Scientist: The target is a bacterial HipA N-terminal subdomain 1 domain-containing protein: MPNSSHALKSAGLSLASRNKRKADVFYQGLPAGVLEETDGGYKFTYNSDYLKTGKPISLSLPMQTEPFESTVLFPFFSGINSEGWYRDIICATKKIDPSDDFGILLVTGENTIGAVTVRGRGMQ

The starting design is a 66-residue minibinder: MTEEEKKKKTAYYLYSKILYYISNVINYSEDLVEKGISKDDIKKVKFNAEKALYFLKKFILFLEKN

Modelled complex:
Amino acid sequence: MPNSSHALKSAGLSLASRNKRKADVFYQGLPAGVLEETDGGYKFTYNSDYLKTGKPISLSLPMQTEPFESTVLFPFFSGINSEGWYRDIICATKKIDPSDDFGILLVTGENTIGAVTVRGRGMQ
Amino acid sequence: MTEEEKKKKTAYYLYSKILYYISNVINYSEDLVEKGISKDDIKKVKFNAEKALYFLKKFILFLEKN
Repeated sequence: MPNSSHALKSAGLSLASRNKRKADVFYQGLPAGVLEETDGGYKFTYNSDYLKTGKPISLSLPMQTEPFESTVLFPFFSGINSEGWYRDIICATKKIDPSDDFGILLVTGENTIGAVTVRGRGMQ
Repeated sequence: MTEEEKKKKTAYYLYSKILYYISNVINYSEDLVEKGISKDDIKKVKFNAEKALYFLKKFILFLEKN
């Protein structure tokens, strides 16, 4: 099976050339929705079954069937990430661009103190 | 990075942290209503509320300076 790492080999290749990444988002273990990169930034979509719970994962992401779209990572998700010295260690150890909040989330998002966890899909 | 870019990055960071911890307070508080009260749930609510207040105070100070 061809892997997506081919797209990242070119000299000077930016994050914009990377295969679009996706993550499953859980609320206390229930599959709440999908967070994904798009051409214009990011998209979050609640799973249709999850909408029946009436429990939004964040004040900023109310229950709705339509996807949320943003040019930057939604602040709620960025807020999950560690900061300062510990963030620096994660980025150095995992070789993640420090400006790549989504990349950090994909590595660390399963072990959070909140009700919401994030699990990356695919070969991230 | 310019001073303006630093201010925008700081505002985004503080807002993101406030939003995250406040969302945790709401989520855990709803659990208390539905499932009854436990010491562990109370501790989680208190911790997240204190963190949200901490970052809110810093955000207010940031706005006063900028």

How does it sit on the target?

Colleague: It has two helices but no reliably predicted placement. All structures and outcomes here come from evaluating modelled interfaces, not from measurements.

Scientist: Take K35E, which reverses a charge on the binder's first helix. K35 has no assignable contacts.

Colleague: It ranks worse than the start. The placement stays uncertain, so contacts cannot say why.

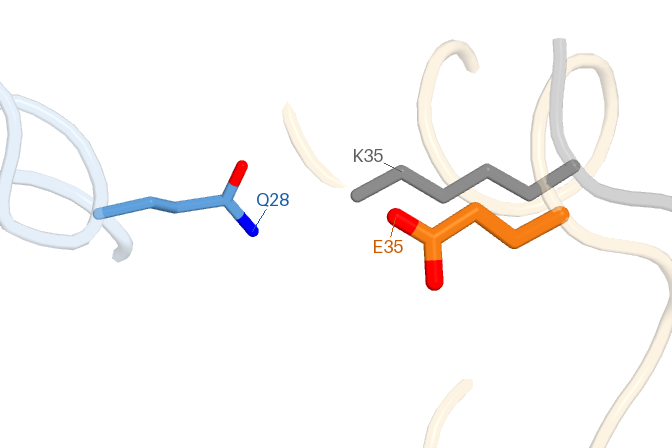
K35E near target Q28, with the old side chain gray, the new one orange and target residues blue. Dashes in these pictures mark polar contacts in a single prediction; the text goes by what most predictions agree on, which may be fewer bonds.

Scientist: What about L19F, a bulkier aromatic side chain on the same helix, where the leucine has no known partner?

Colleague: Predicted affinity decreases. There is still no dependable pose to interpret.

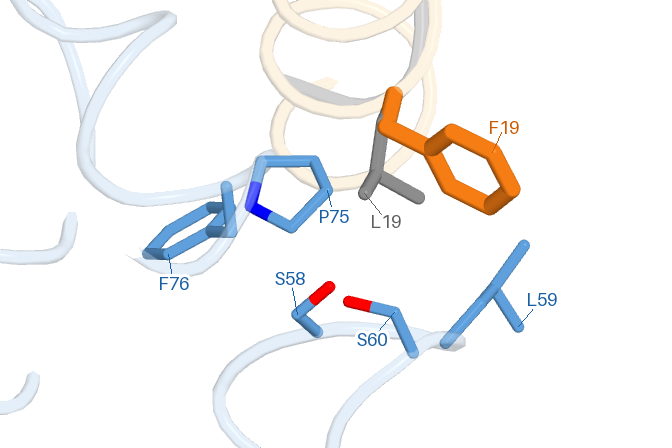
L19F with target S58, L59, S60, P75 and F76.

Scientist: Y12K trades a ring, also without defined contacts, for a flexible positive charge.

Colleague: That ranks worse too, and the binder remains unsettled. We keep the starting design.

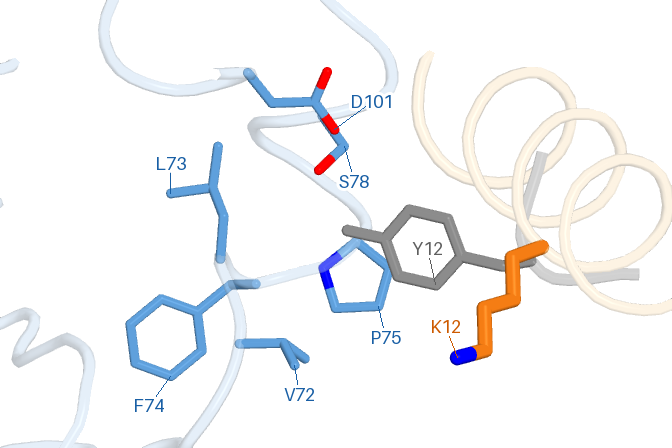
Y12K with target V72, L73, F74, P75, S78 and D101.

Scientist: And I22T? The isoleucine's neighbors on the target are likewise unknown.

Colleague: It ranks better and becomes the best design so far. The first helix now has a defined place on the target, though T22 only grazes target L59. Perhaps the smaller side chain lets the helix settle, but so light a contact explains little.

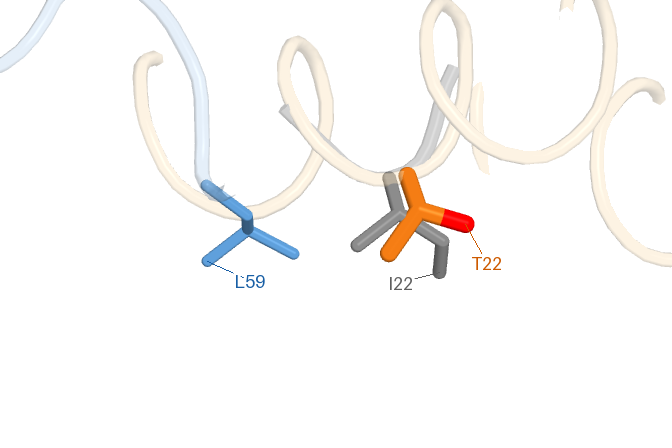
I22T beside target L59.

Scientist: On that design, try K17R. The lysine rests on target G79, hydrogen-bonds to the backbone of G79 and N81, and forms a salt bridge with E83.

Colleague: Predicted affinity decreases, and the pose becomes uncertain again. Arginine keeps the charge, but its broad, flat tip may not fit where lysine's compact amino group meets several partners.

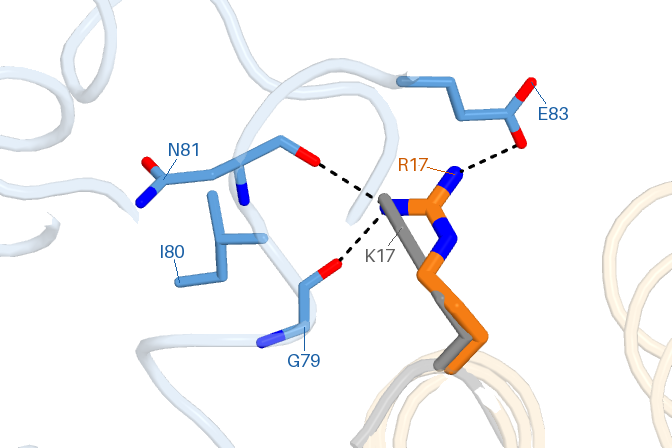
K17R with target G79, I80, N81 and E83.

Scientist: S16A removes a hydroxyl from a serine lying against target P75 and S78.

Colleague: The ranking is essentially unchanged, so serine stays. Alanine still touches P75, which suggests that a small side chain suffices at this stage.

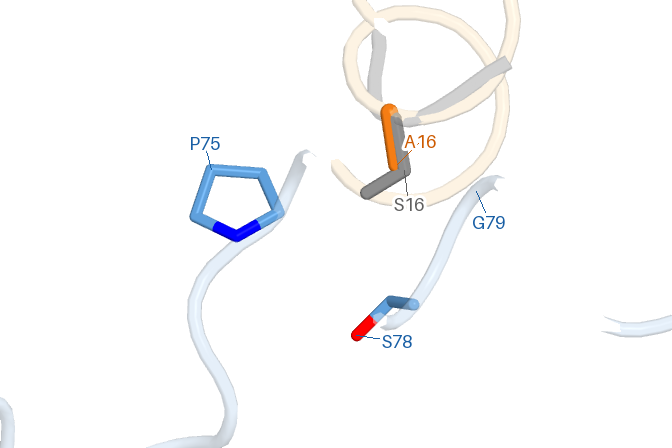
S16A with target P75, S78 and G79.

Scientist: How about Y20L? The tyrosine covers target F76, G79 and I80 and hydrogen-bonds to the backbone of G114.

Colleague: This candidate ranks worse and has no reliable placement. Leucine is hydrophobic, but probably lacks the reach to span that patch, and it cannot make the side-chain hydrogen bond.

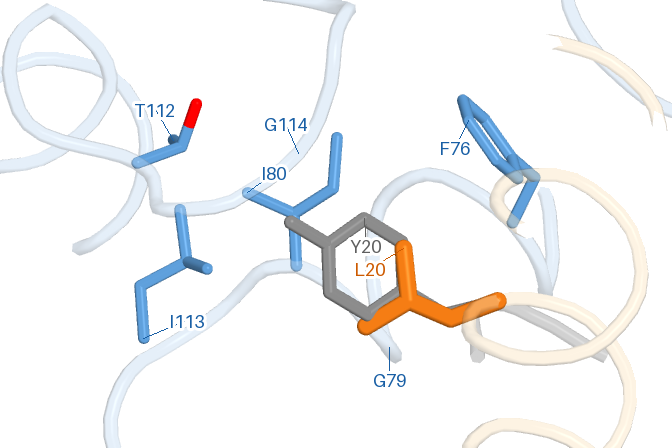
Y20L with target F76, G79, I80, T112, I113 and G114.

Scientist: S23T adds a methyl group. The serine touches target F76 and hydrogen-bonds to S58 and the backbone of L59.

Colleague: Predicted affinity increases, and T23 is carried forward. It keeps the F76 contact, though neither hydrogen bond appears in this model. Elsewhere, binder S16 gains a hydrogen bond to the target's P75 backbone and binder Y21 one to target E83, while binder Y12 and Y28 lose contact with target V72 and A115, respectively. The methyl may seat the helix a little differently.

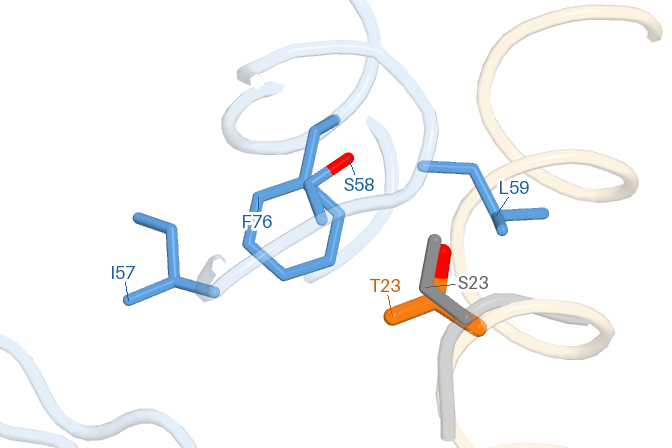
S23T with target I57, S58, L59 and F76.

Scientist: Now Y13F and N27H together. Binder Y13 lies against target E83, and binder N27 against the target's Y27.

Colleague: The pair ranks far better, and both substitutions stay. F13 still touches E83. H27 contacts target Y27, I57 and A115 and hydrogen-bonds to the P56 backbone. Binder Y12 regains target V72, T22 settles against target L59, and Y21 loses its bond to E83. Histidine's ring plausibly fills the site better than asparagine, but the two changes' contributions cannot be separated.

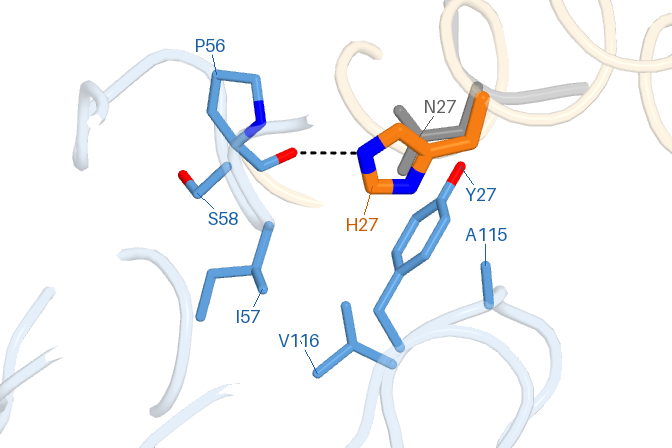
N27H with target Y27, P56, I57, S58, A115 and V116.

Scientist: E30D shortens an acidic side chain that only brushes target Y27 and K55.

Colleague: It ranks far worse. D30 holds no lasting target contact. Binder H27 and L53 gain contacts, but Y12, S16 and T22 each lose one. Aspartate may be too short to reach target K55, and it favors helices less than glutamate does. Evidently a faint contact need not mean a dispensable residue.

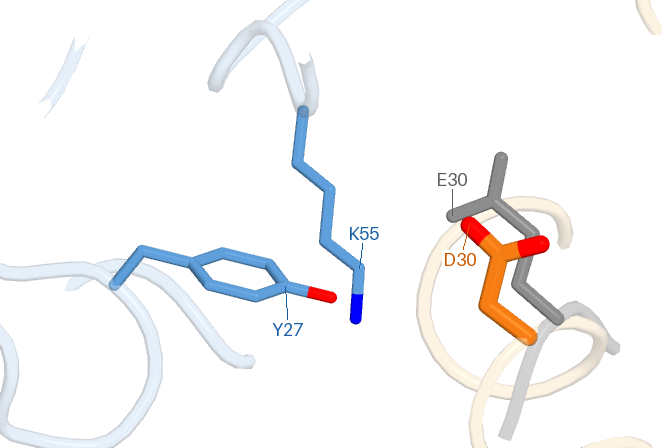
E30D with target Y27 and K55.

Scientist: What does H27Q do? The histidine nestles against target Y27, I57 and A115, bonding to the P56 backbone.

Colleague: Predicted affinity decreases. Glutamine still touches target Y27 and hydrogen-bonds to the backbones of both P56 and I57, but loses the packing against I57 and A115. The ring's fit seems to be worth more than an extra hydrogen bond.

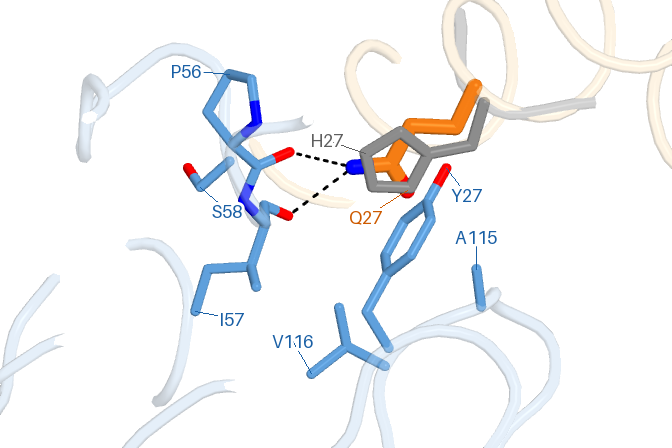
H27Q with target Y27, P56, I57, S58, A115 and V116.

Scientist: Consider Y20E. The tyrosine now touches target I113 as well as F76, G79 and I80, and still bonds to the G114 backbone.

Colleague: That ranks far worse, with no trustworthy pose. Pressing a negative charge onto this largely nonpolar patch would probably shed water without finding a compensating partner.

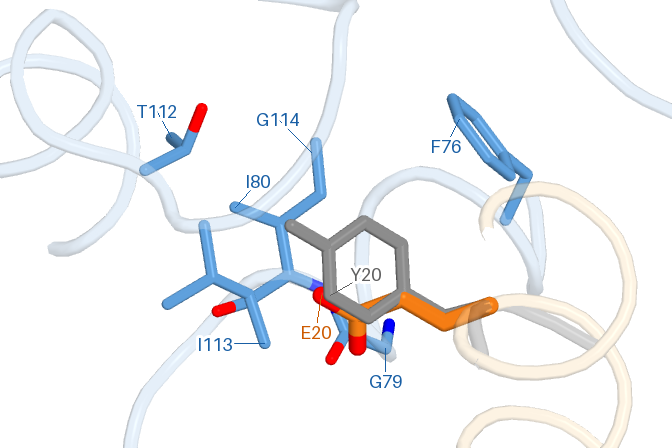
Y20E laid onto the earlier design's pose, with target F76, G79, I80, T112, I113 and G114.

Scientist: Here is D31N with F55Y. Binder D31 hydrogen-bonds to target Q28, and binder F55, on the second helix, skims target E83.

Colleague: Together they rank far worse. N31 keeps the Q28 bond, Y55 gains one to E83, and binder H27 and Y28 add contacts. However, binder K17 loses its E83 salt bridge, and T22 and T23 lose their holds on target L59. The new hydroxyl may compete with K17 for E83, though neither substitution can be blamed individually.

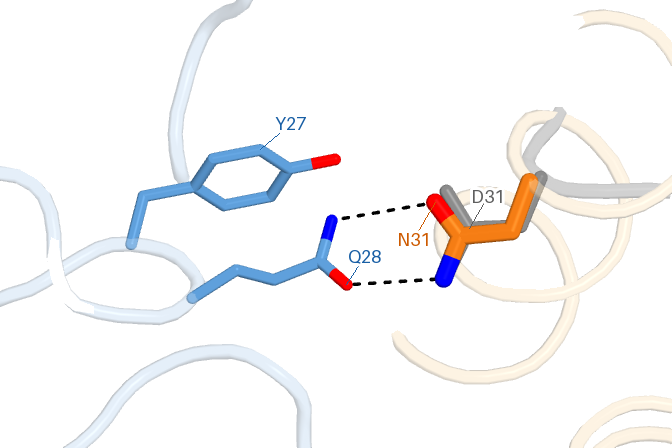
D31N with target Y27 and Q28.

Scientist: Y12W enlarges a ring that lies on target V72 and P75 and hydrogen-bonds to the L73 backbone.

Colleague: Predicted affinity holds about level, so tyrosine stays. Tryptophan keeps only the P75 contact, and binder S16 loses touch with target S78. The broader ring may offset those losses.

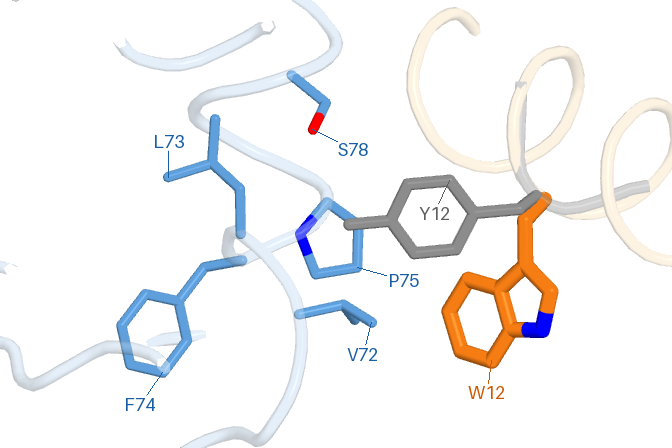
Y12W with target V72, L73, F74, P75 and S78.

Scientist: Y20F keeps the ring over that nonpolar patch but removes the hydroxyl that bonds to target G114.

Colleague: It ranks worse. Phenylalanine retains the contacts with target F76, G79, I80 and I113, but the G114 bond is gone, as is binder Y28's bond to the target's I113 backbone. The hydroxyl appears to contribute something beyond the ring's packing.

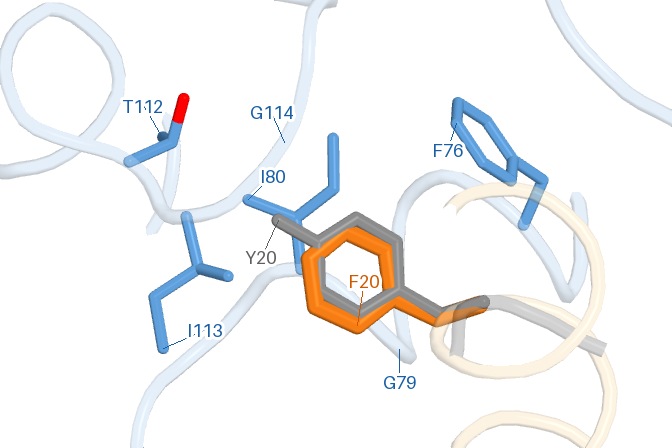
Y20F with target F76, G79, I80, T112, I113 and G114.

Scientist: And Y20N, putting a short, neutral, polar side chain in place of that same tyrosine?

Colleague: Predicted affinity decreases sharply. Asparagine reaches only target G79 and I80, and binder Y12 slips off target V72. Taken together, the substitutions at position 20 suggest a need for both a long ring and a hydrogen-bonding tip.

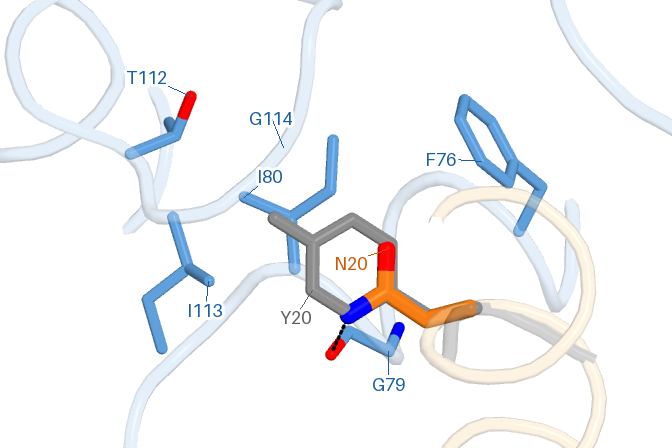
Y20N with target F76, G79, I80, T112, I113 and G114.

Scientist: What about Y28F? This binder tyrosine rests on target G114 and hydrogen-bonds to the backbones of I113 and G114.

Colleague: It ranks better and is kept. F28 stays on G114 without either hydrogen bond, and binder Y12 loses its contact with target V72. The contacts alone don't explain the gain. Possibly those bonds did not repay the cost of taking the hydroxyl out of water, unlike at position 20.

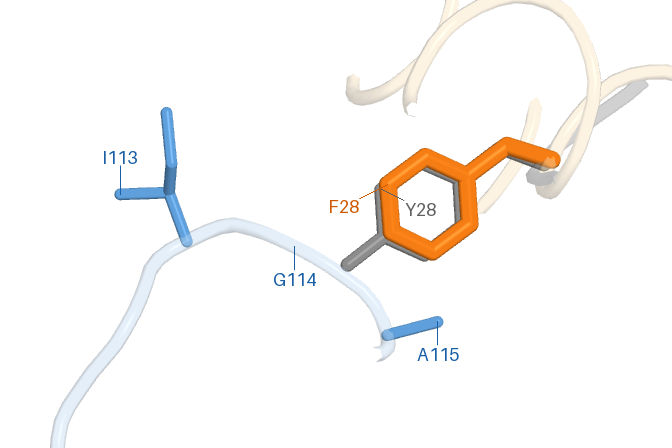
Y28F with target I113, G114 and A115.

Scientist: Which design is best overall?

Colleague: The one carrying Y13F, I22T, S23T, N27H and Y28F. It ranks far better than the start and has a confidently predicted interface: MTEEEKKKKTAYFLYSKILYYTTNVIHFSEDLVEKGISKDDIKKVKFNAEKALYFLKKFILFLEKN

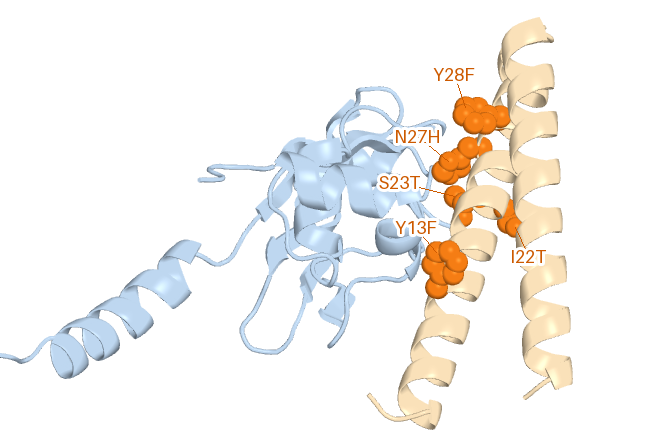
The final complex, with the target pale blue, the binder pale orange and side chains that differ from the start as orange spheres.

Scientist: So what does this target want from a binder?

Colleague: The predictions favor one helix carrying nearly the whole interface. At its center is binder Y20, with its ring across target F76, G79, I80 and I113 and its hydroxyl at the G114 backbone. Binder K17 serves the target's G79 and N81 backbones and E83, while Y12, Y15, a small residue at 16, and L19 surround target P75.

Threonines are favored at binder 22 and 23 beside target L59, and in the final model T23 does bond to that backbone. Farther along, the preferences are histidine at 27 against target Y27, I57 and A115, and phenylalanine at 28 on target G114. At the edge, binder E30 and E34 form salt bridges with target K55, while D31 and K35 hydrogen-bond to target Q28.

The predictions argue against shrinking or charging Y20 or removing its hydroxyl, against arginine at 17, and against shortening E30. They also caution against adding hydrogen bonds at the expense of packing or an existing salt bridge.